# Designing a nanobody against a DUF6455 protein

The target is a DUF6455 domain-containing protein from Alphaproteobacteria.

Target sequence: MRWIDRLNERAELMGRMMETIGALNAAPHGMLAASELRLAAHRCLNCRQAEECLSWLDTHAGGADAAPDLCPNAALFADWKTRL

Starting nanobody, numbered sequentially along its chain: QVQLQESGGGLVQAGGSLRLSCAASGSISDDDVMGWYRQAPGKQRELVAVIILDRIDYADSVKGRFTISRDNAKNTVYLQMDSLRPEDTAVYYCNARSLSSGFGRYWGQGTQVTVSS

Predicted complex (target, then binder):
């Protein structure tokens, strides 16, 4: 897999995770600092559990209250939700 | 937000050359992904070339003929297209994916490249 394909895959997983757990709405109107978004992106790029992440997302298409423990951004996303 | 504006498209004879430019404005940095995609009539949009820092990749169909480069001082990405073929005819789109926007993806409006025999 080319490095760009891997990067695009991780972008899709992070977006789906944020949408699934209701954290995506914290992004509008500058609620999140650019540094926090970059940190989340970097953690997802370095995550070694992409297959488990995809499987969890596929089984939670209807939504969830929080990201699974396997997600390196779980605590960060939980914090973002408190800002809604 | 990132705004992208392409230029440099046009009509060229097979075997000729064109240089496309993409000027980026807004919050874009050297570690954001920039690149070029193209879409021919009746086909899906496909990757042509991407660049992030010193990492570059090309579609197999353009390797050795196309060169992507970035001028960080001008916030501009270029696509030098040499040895053009009629099958390179497409609308070429500049693309960026920004880590500071949480992998936000941005597109330009596209520029037409037409290669005639």
């Amino acid at each position: 897999m080319r490095w760009i394909d891997r990067l695009n895959e991780r972008a899709e997983l992070m977006g789906r995770m944020m949408e699934t757990i209701g954290a995506l709405n914290a992004a509008p109107h500058g609620m999140l600092a650019a540094s926090e978004l970059r940190l989340a992106a970097h953690r997802c790029l370095n995550c070694r559990q992409a297959e488990e992440c995809l499987s969890w997302l596929d089984t939670h298409a209807g939504g969830a209250d929080a990201a699974p423990d396997l997600c390196p951004n779980a605590a960060l996303f939980a914090d973002w939700k408190t800002r809604l | 937000q990132v705004q992208l504006q392409e230029s440099g498209g046009g009509l060229v004879q097979a075997g000729g050359s064109l240089r496309l430019s993409c000027a980026a404005s807004g919050s874009i940095s050297d570690d954001d992904v920039m690149g070029w995609y193209r879409q021919a009539p009746g086909k899906q949009r496909e990757l042509v070339a991407v660049i992030i820092l010193d990492r570059i990749d090309y579609a197999d169909s353009v390797k050795g003929r196309f060169t992507i480069s970035r001028d960080n001082a001008k916030n501009t990405v270029y696509l030098q297209m040499d040895s053009l073929r009629p099958e390179d005819t497409a609308v070429y789109y500049c693309n960026a994916r920004s880590l500071s926007s949480g992998f936000g993806r941005y597109w330009g409006q596209g520029t037409q490249v037409t290669v005639s025999s």

All structures and binding outcomes here are computed predictions, untested by experiment.

## The CDR1 and CDR3 loops

Trial 1: What do Asp31→Glu in the binder's CDR1 and Arg105→Thr in CDR3 do?

Result: The modelled interaction is about as strong as before, so the starting sequence remains the working design. Glu31 preserves the salt bridge to target Arg38. Hydrogen bonds from binder Arg105 to target Asn8 and binder Ser29 to Arg38 disappear, while binder Arg97 gains contact with target Leu7.

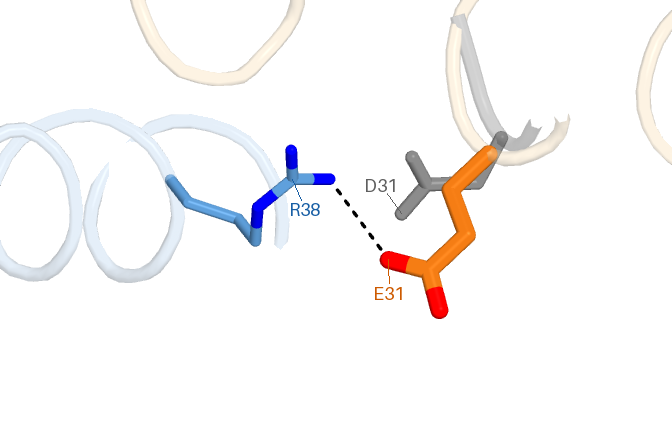
Asp31→Glu beside target Arg38, with the old side chain gray, the new one orange and the target blue. These views use one predicted model apiece and draw its polar contacts as dashes; the text goes by what most predictions agree on, which may be fewer bonds.

Trial 2: How does Ser100→Gly in CDR3 fare?

Result: The modelled interaction gets stronger, and Gly100 joins the working design. Like serine, glycine only grazes target Ala34, Leu37 and Arg38. However, binder Asp31 now rests against target His42, and binder Leu99 against Arg38, although Ser29 loses its hydrogen bond and Arg97 its contact with target Ala11. Removing the side chain may let the loop settle more snugly.

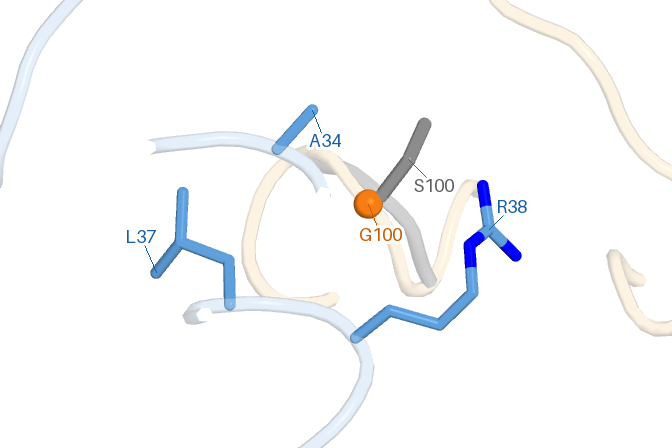
Ser100→Gly near target Ala34, Leu37 and Arg38.

Trial 3: What follows from Asp57→Gly in CDR2 with Leu99→Pro in CDR3?

Result: The modelled interaction becomes much weaker, and the binder cannot be placed reliably. Asp57 had touched target Trp3 and formed a salt bridge with target Arg2, while Leu99 had covered target Arg38, Ala41 and His42. Losing either side chain could matter, and proline may also distort CDR3.

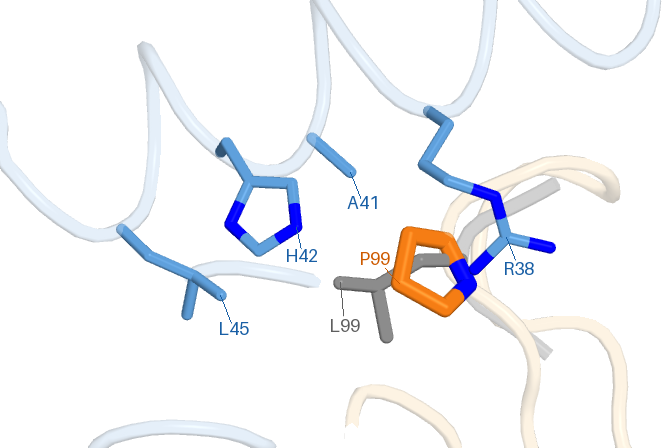
Leu99→Pro laid onto the earlier pose, with target Arg38, Ala41, His42 and Leu45.

Trial 4: What about Tyr58→Asp in CDR2 with Gly102→Lys in CDR3?

Result: This pair greatly weakens the modelled interaction. Asp58 makes a backbone hydrogen bond to target Arg2, which tyrosine only brushed. Lys102 finds no steady partner, where glycine skimmed target Met14 and Leu37. Binder Arg97 gains target Ala11 and a salt bridge to target Glu12, but binder Asp31 and Leu99 release target His42 and Arg38, respectively, perhaps outweighing the gains.

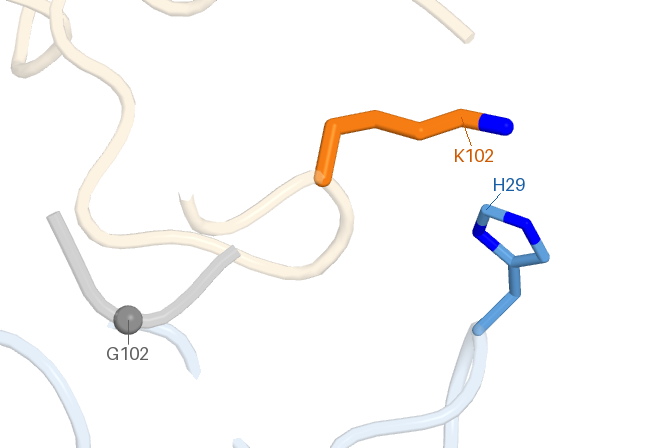
Gly102→Lys with target His29, the old binder laid onto the new pose.

Trial 5: What happens with Gly100→Pro in CDR3?

Result: The modelled interaction is far weaker, with no dependable binding arrangement. Glycine hardly touched the target, so the likely cause is that proline's rigid ring prevents a loop shape open to glycine and serine.

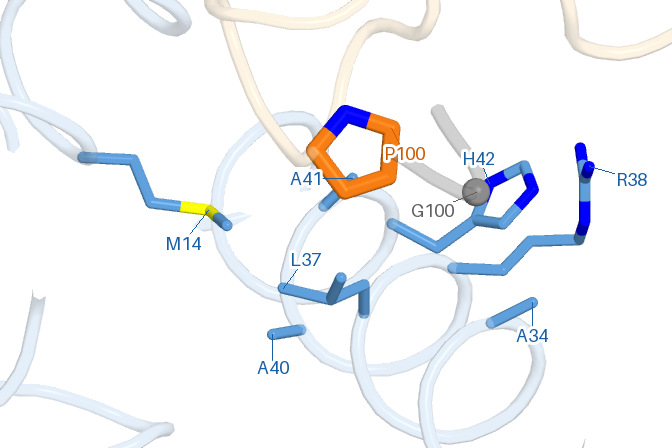
Gly100→Pro laid onto the earlier pose, near target residues including Ala34, Leu37 and Arg38.

## The target's N-terminal helix and the Arg38 patch

Trial 6: What does Val50→Pro in CDR2 change?

Result: The modelled interaction holds level, and the working design keeps valine. Both small, nonpolar residues lie against target Trp3 and Ile4, which probably explains the tolerance. An added contact between binder framework Leu47 and Ile4 brings no clear benefit.

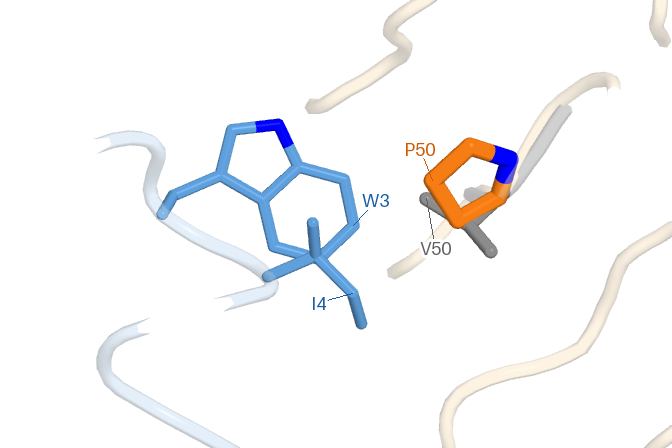
Val50→Pro beside target Trp3 and Ile4.

Trial 7: How does the design respond to Phe103→Tyr in CDR3?

Result: One added hydroxyl makes the modelled interaction much weaker. Phenylalanine nestles among target Leu7, Ala11, Met14, Ala41 and Leu45, whereas tyrosine retains only Ala11 and Met14. This hydrophobic pocket seems ill suited to a polar group. Binder Asp31 also loses its packing against target His42, and Arg105 its hydrogen bond to target Asn8.

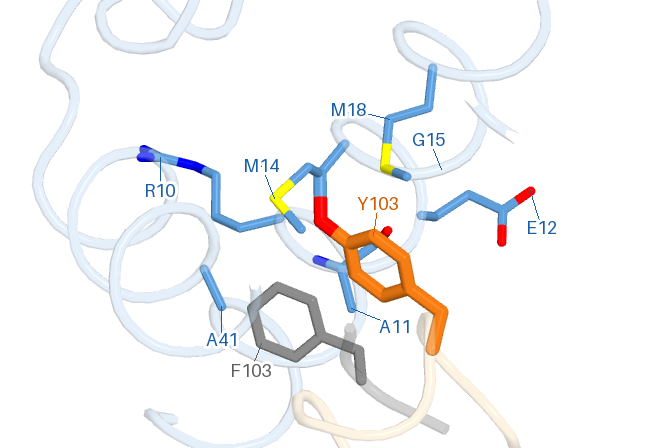
Phe103→Tyr among target residues including Ala11, Met14 and Ala41.

Trial 8: What is the effect of Arg97→Leu in CDR3?

Result: The modelled interaction weakens sharply, leaving the binder's placement uncertain. Arginine had donated a hydrogen bond to target Asn8. Leucine's shorter, nonpolar side chain cannot, which may account for the loss.

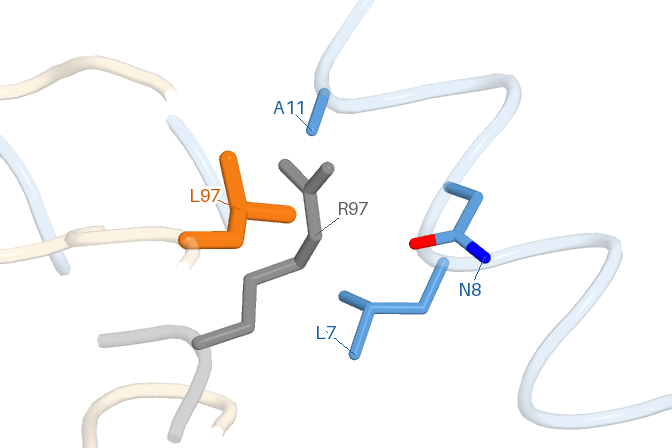
Arg97→Leu with target Leu7, Asn8 and Ala11.

Trial 9: Where does Gly102→Thr in CDR3 lead?

Result: The modelled interaction gets weaker. Threonine reaches target Met18, where glycine only brushed Met14 and Leu37, but binder Leu99 loses contact with target Arg38. The Lys102 variant loses that contact too, suggesting that a side chain here disturbs the loop.

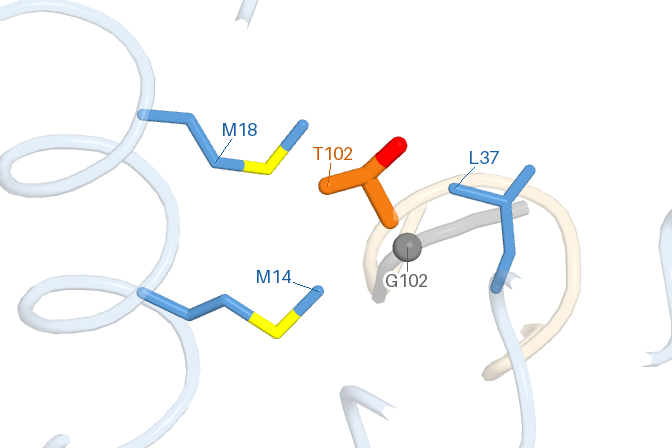
Gly102→Thr near target Met14, Met18 and Leu37.

Trial 10: What comes of Ser29→Leu in CDR1 with Leu99→Thr in CDR3?

Result: A much weaker modelled interaction follows. Leu29 leans on target Arg38, which serine scarcely reached. Thr99 keeps target Arg38 and Ala41 but misses His42, and binder Asp32 loses its salt bridge to Arg38. Threonine may be too short and polar to replace leucine, though either substitution could be responsible.

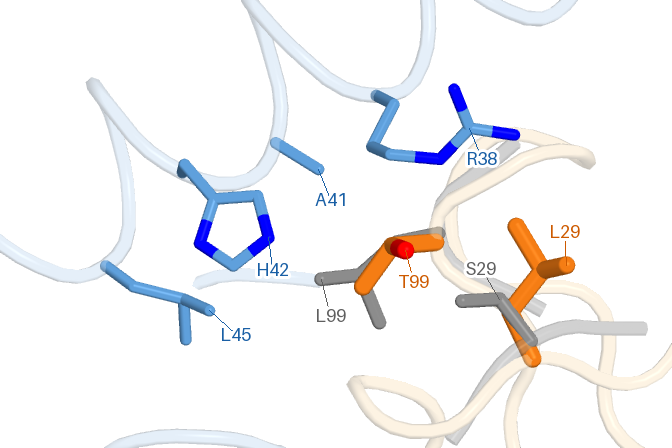
Leu99→Thr and Ser29→Leu with target Arg38, Ala41, His42 and Leu45.

Trial 11: How does Phe103→Arg in CDR3 turn out?

Result: The modelled interaction is far weaker, and no trustworthy complex emerges. Arginine would bring a charge into the nonpolar pocket that phenylalanine fills. As with tyrosine, the cost of burying a polar group is a plausible explanation.

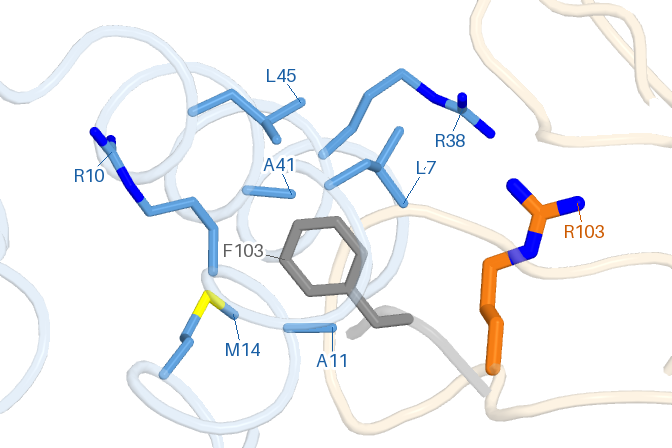
Phe103→Arg laid onto the earlier pose, amid target residues including Leu7, Ala11, Met14, Ala41 and Leu45.

Trial 12: What if CDR3 takes both Arg97→Met and Gly100→Leu?

Result: Together they make the modelled interaction much weaker. Met97 touches target Asn8 without arginine's hydrogen bond, and Leu100 presses on target Arg38, which glycine only grazed. Binder Phe103 gains target Arg10, but Asp31 loses its hold on target His42 and Asp32 its salt bridge to Arg38. New packing apparently fails to replace these polar links.

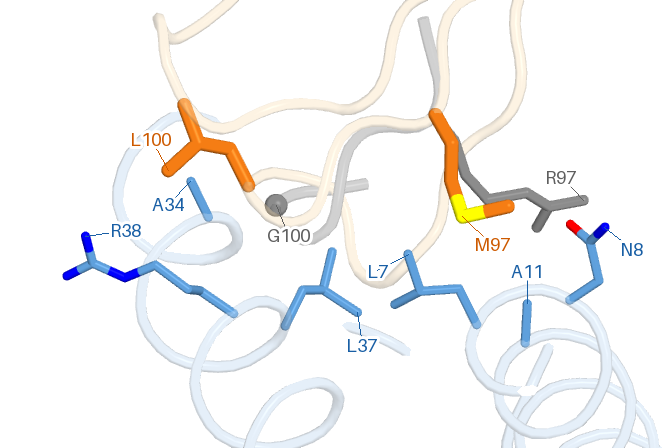
Arg97→Met and Gly100→Leu with target Leu7, Asn8, Ala11, Ala34, Leu37 and Arg38.

## Around target Trp3 and Arg38

Trial 13: What comes of Ser29→Arg in CDR1 with Asp57→Leu in CDR2?

Result: The modelled interaction grows stronger, and both substitutions enter the working design alongside Gly100. Leu57 gives up the salt bridge to target Arg2 but still lies against Arg2 and Trp3, where a nonpolar side chain may suit the indole ring. Arg29 makes fuller contact with target Arg38 than serine did, despite their like charges, which binder Asp31 and Asp32 perhaps offset. Neither substitution can be credited alone.

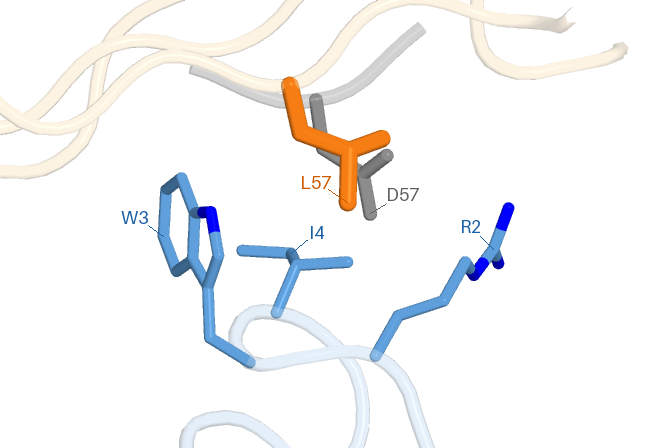
Asp57→Leu beside target Arg2, Trp3 and Ile4.

Trial 14: How do Leu57→Val in CDR2 and Ser98→Arg in CDR3 fare?

Result: The modelled interaction gets far weaker, without a reliable binding position. Valine has less reach than the leucine that met target Arg2 and Trp3. Ser98 only skimmed target Arg38, so arginine there might crowd or repel it. The two effects cannot be separated.

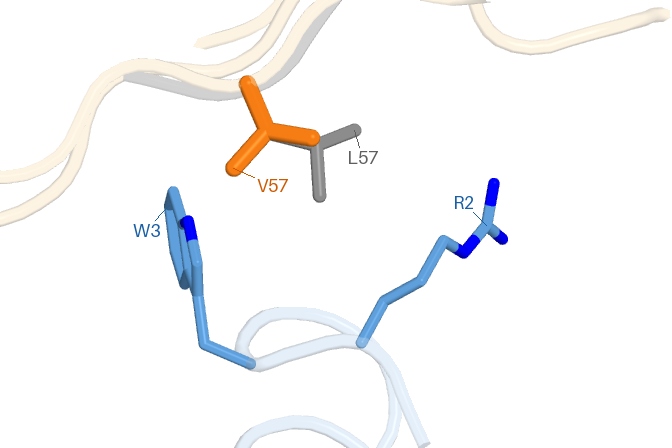
Leu57→Val laid onto the earlier pose, with target Arg2 and Trp3.

Trial 15: What does Leu99→Trp in CDR3 do?

Result: It greatly weakens the modelled interaction. The binder shifts, and tryptophan meets target Leu7, Ala11 and Ala41 instead of leucine's Arg38, Ala41 and His42. Binder Arg97 gains a salt bridge to target Glu12, but CDR1 loses the Arg29 contact and Asp32 salt bridge with Arg38, plus the Asp31 hydrogen bond to His42. The large ring probably pushes the binder out of position.

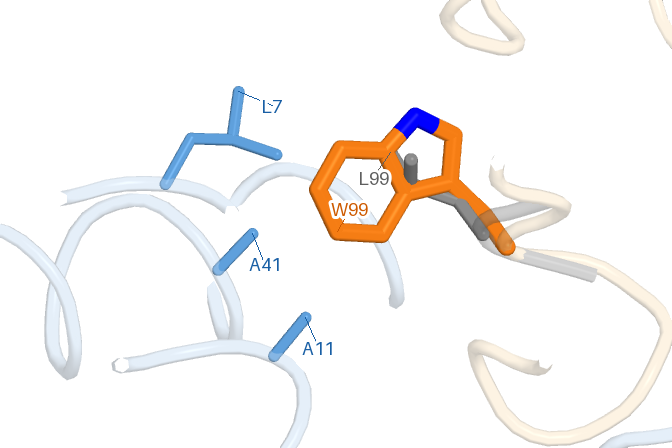
Leu99→Trp with target Leu7, Ala11 and Ala41, the old binder laid onto the new pose.

Trial 16: What about Arg29→Gln in CDR1 with Arg55→Lys in CDR2?

Result: The modelled interaction is essentially unchanged, and the working design keeps both arginines. Gln29 maintains contact with target Arg38, as Lys55 does with target Trp3. Removing the like charge brings no net gain in this pair, hinting that it costs little.

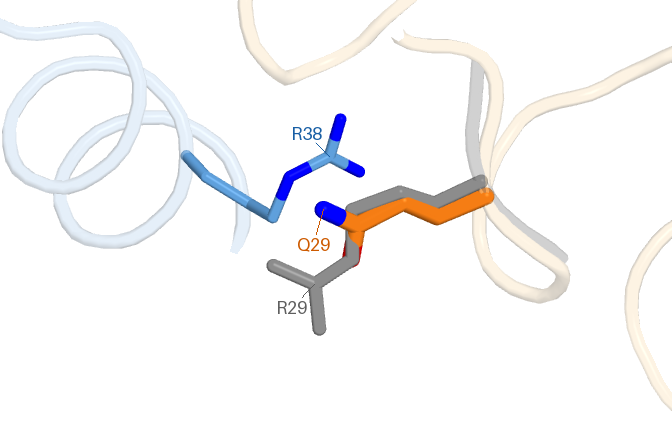
Arg29→Gln beside target Arg38.

Trial 17: What happens when Asp31→Glu in CDR1 is combined with Val50→Pro in CDR2?

Result: The modelled interaction becomes much weaker, and the complex cannot be predicted with confidence. Asp31 had engaged target Arg38 and His42, and Val50 target Trp3 and Ile4. Each substitution was tolerated in an earlier design, Glu31 alongside Thr105. The contacts do not explain the difference, which may reflect the pairing or the changed background.

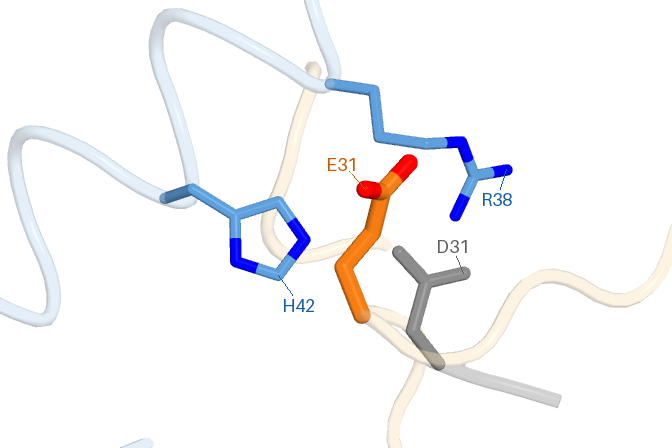
Asp31→Glu laid onto the earlier pose, with target Arg38 and His42.

## The whole interface

The best design comes from trial 13 and carries Ser29→Arg, Asp57→Leu and Ser100→Gly. Its interface is confidently predicted, and its modelled interaction is far stronger than the starting nanobody's.

Final sequence: QVQLQESGGGLVQAGGSLRLSCAASGSIRDDDVMGWYRQAPGKQRELVAVIILDRILYADSVKGRFTISRDNAKNTVYLQMDSLRPEDTAVYYCNARSLGSGFGRYWGQGTQVTVSS

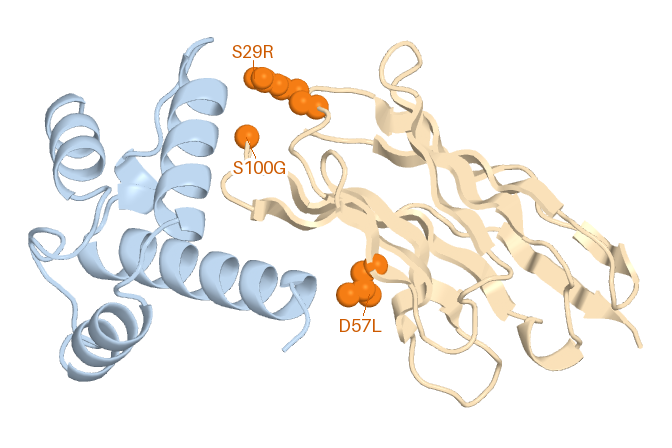
The final complex, with the target pale blue, the binder pale orange and side chains that differ from the start as orange spheres.

In CDR3, the predictions favor phenylalanine at 103 for the target's hydrophobic pocket, leucine at 99 across target Arg38, Ala41 and His42, and arginine at 97 to hydrogen-bond with target Asn8. Glycine fares best among the residues tried at 100 and 102.

In CDR1, they favor Asp31 and Asp32 paired with target Arg38, with Asp31 also engaging target His42 and either arginine or glutamine at 29. In CDR2, they favor a largely nonpolar surface around target Trp3, formed by Val50, Ile52 and Leu57 alongside Arg55.

The predictions disfavor polar groups at binder position 103, tryptophan at 99, nonpolar replacements at 97 and proline in the tested CDR3 positions. They also caution against trading the Arg38 and His42 network for new contacts, or assuming that separately tolerated substitutions will combine.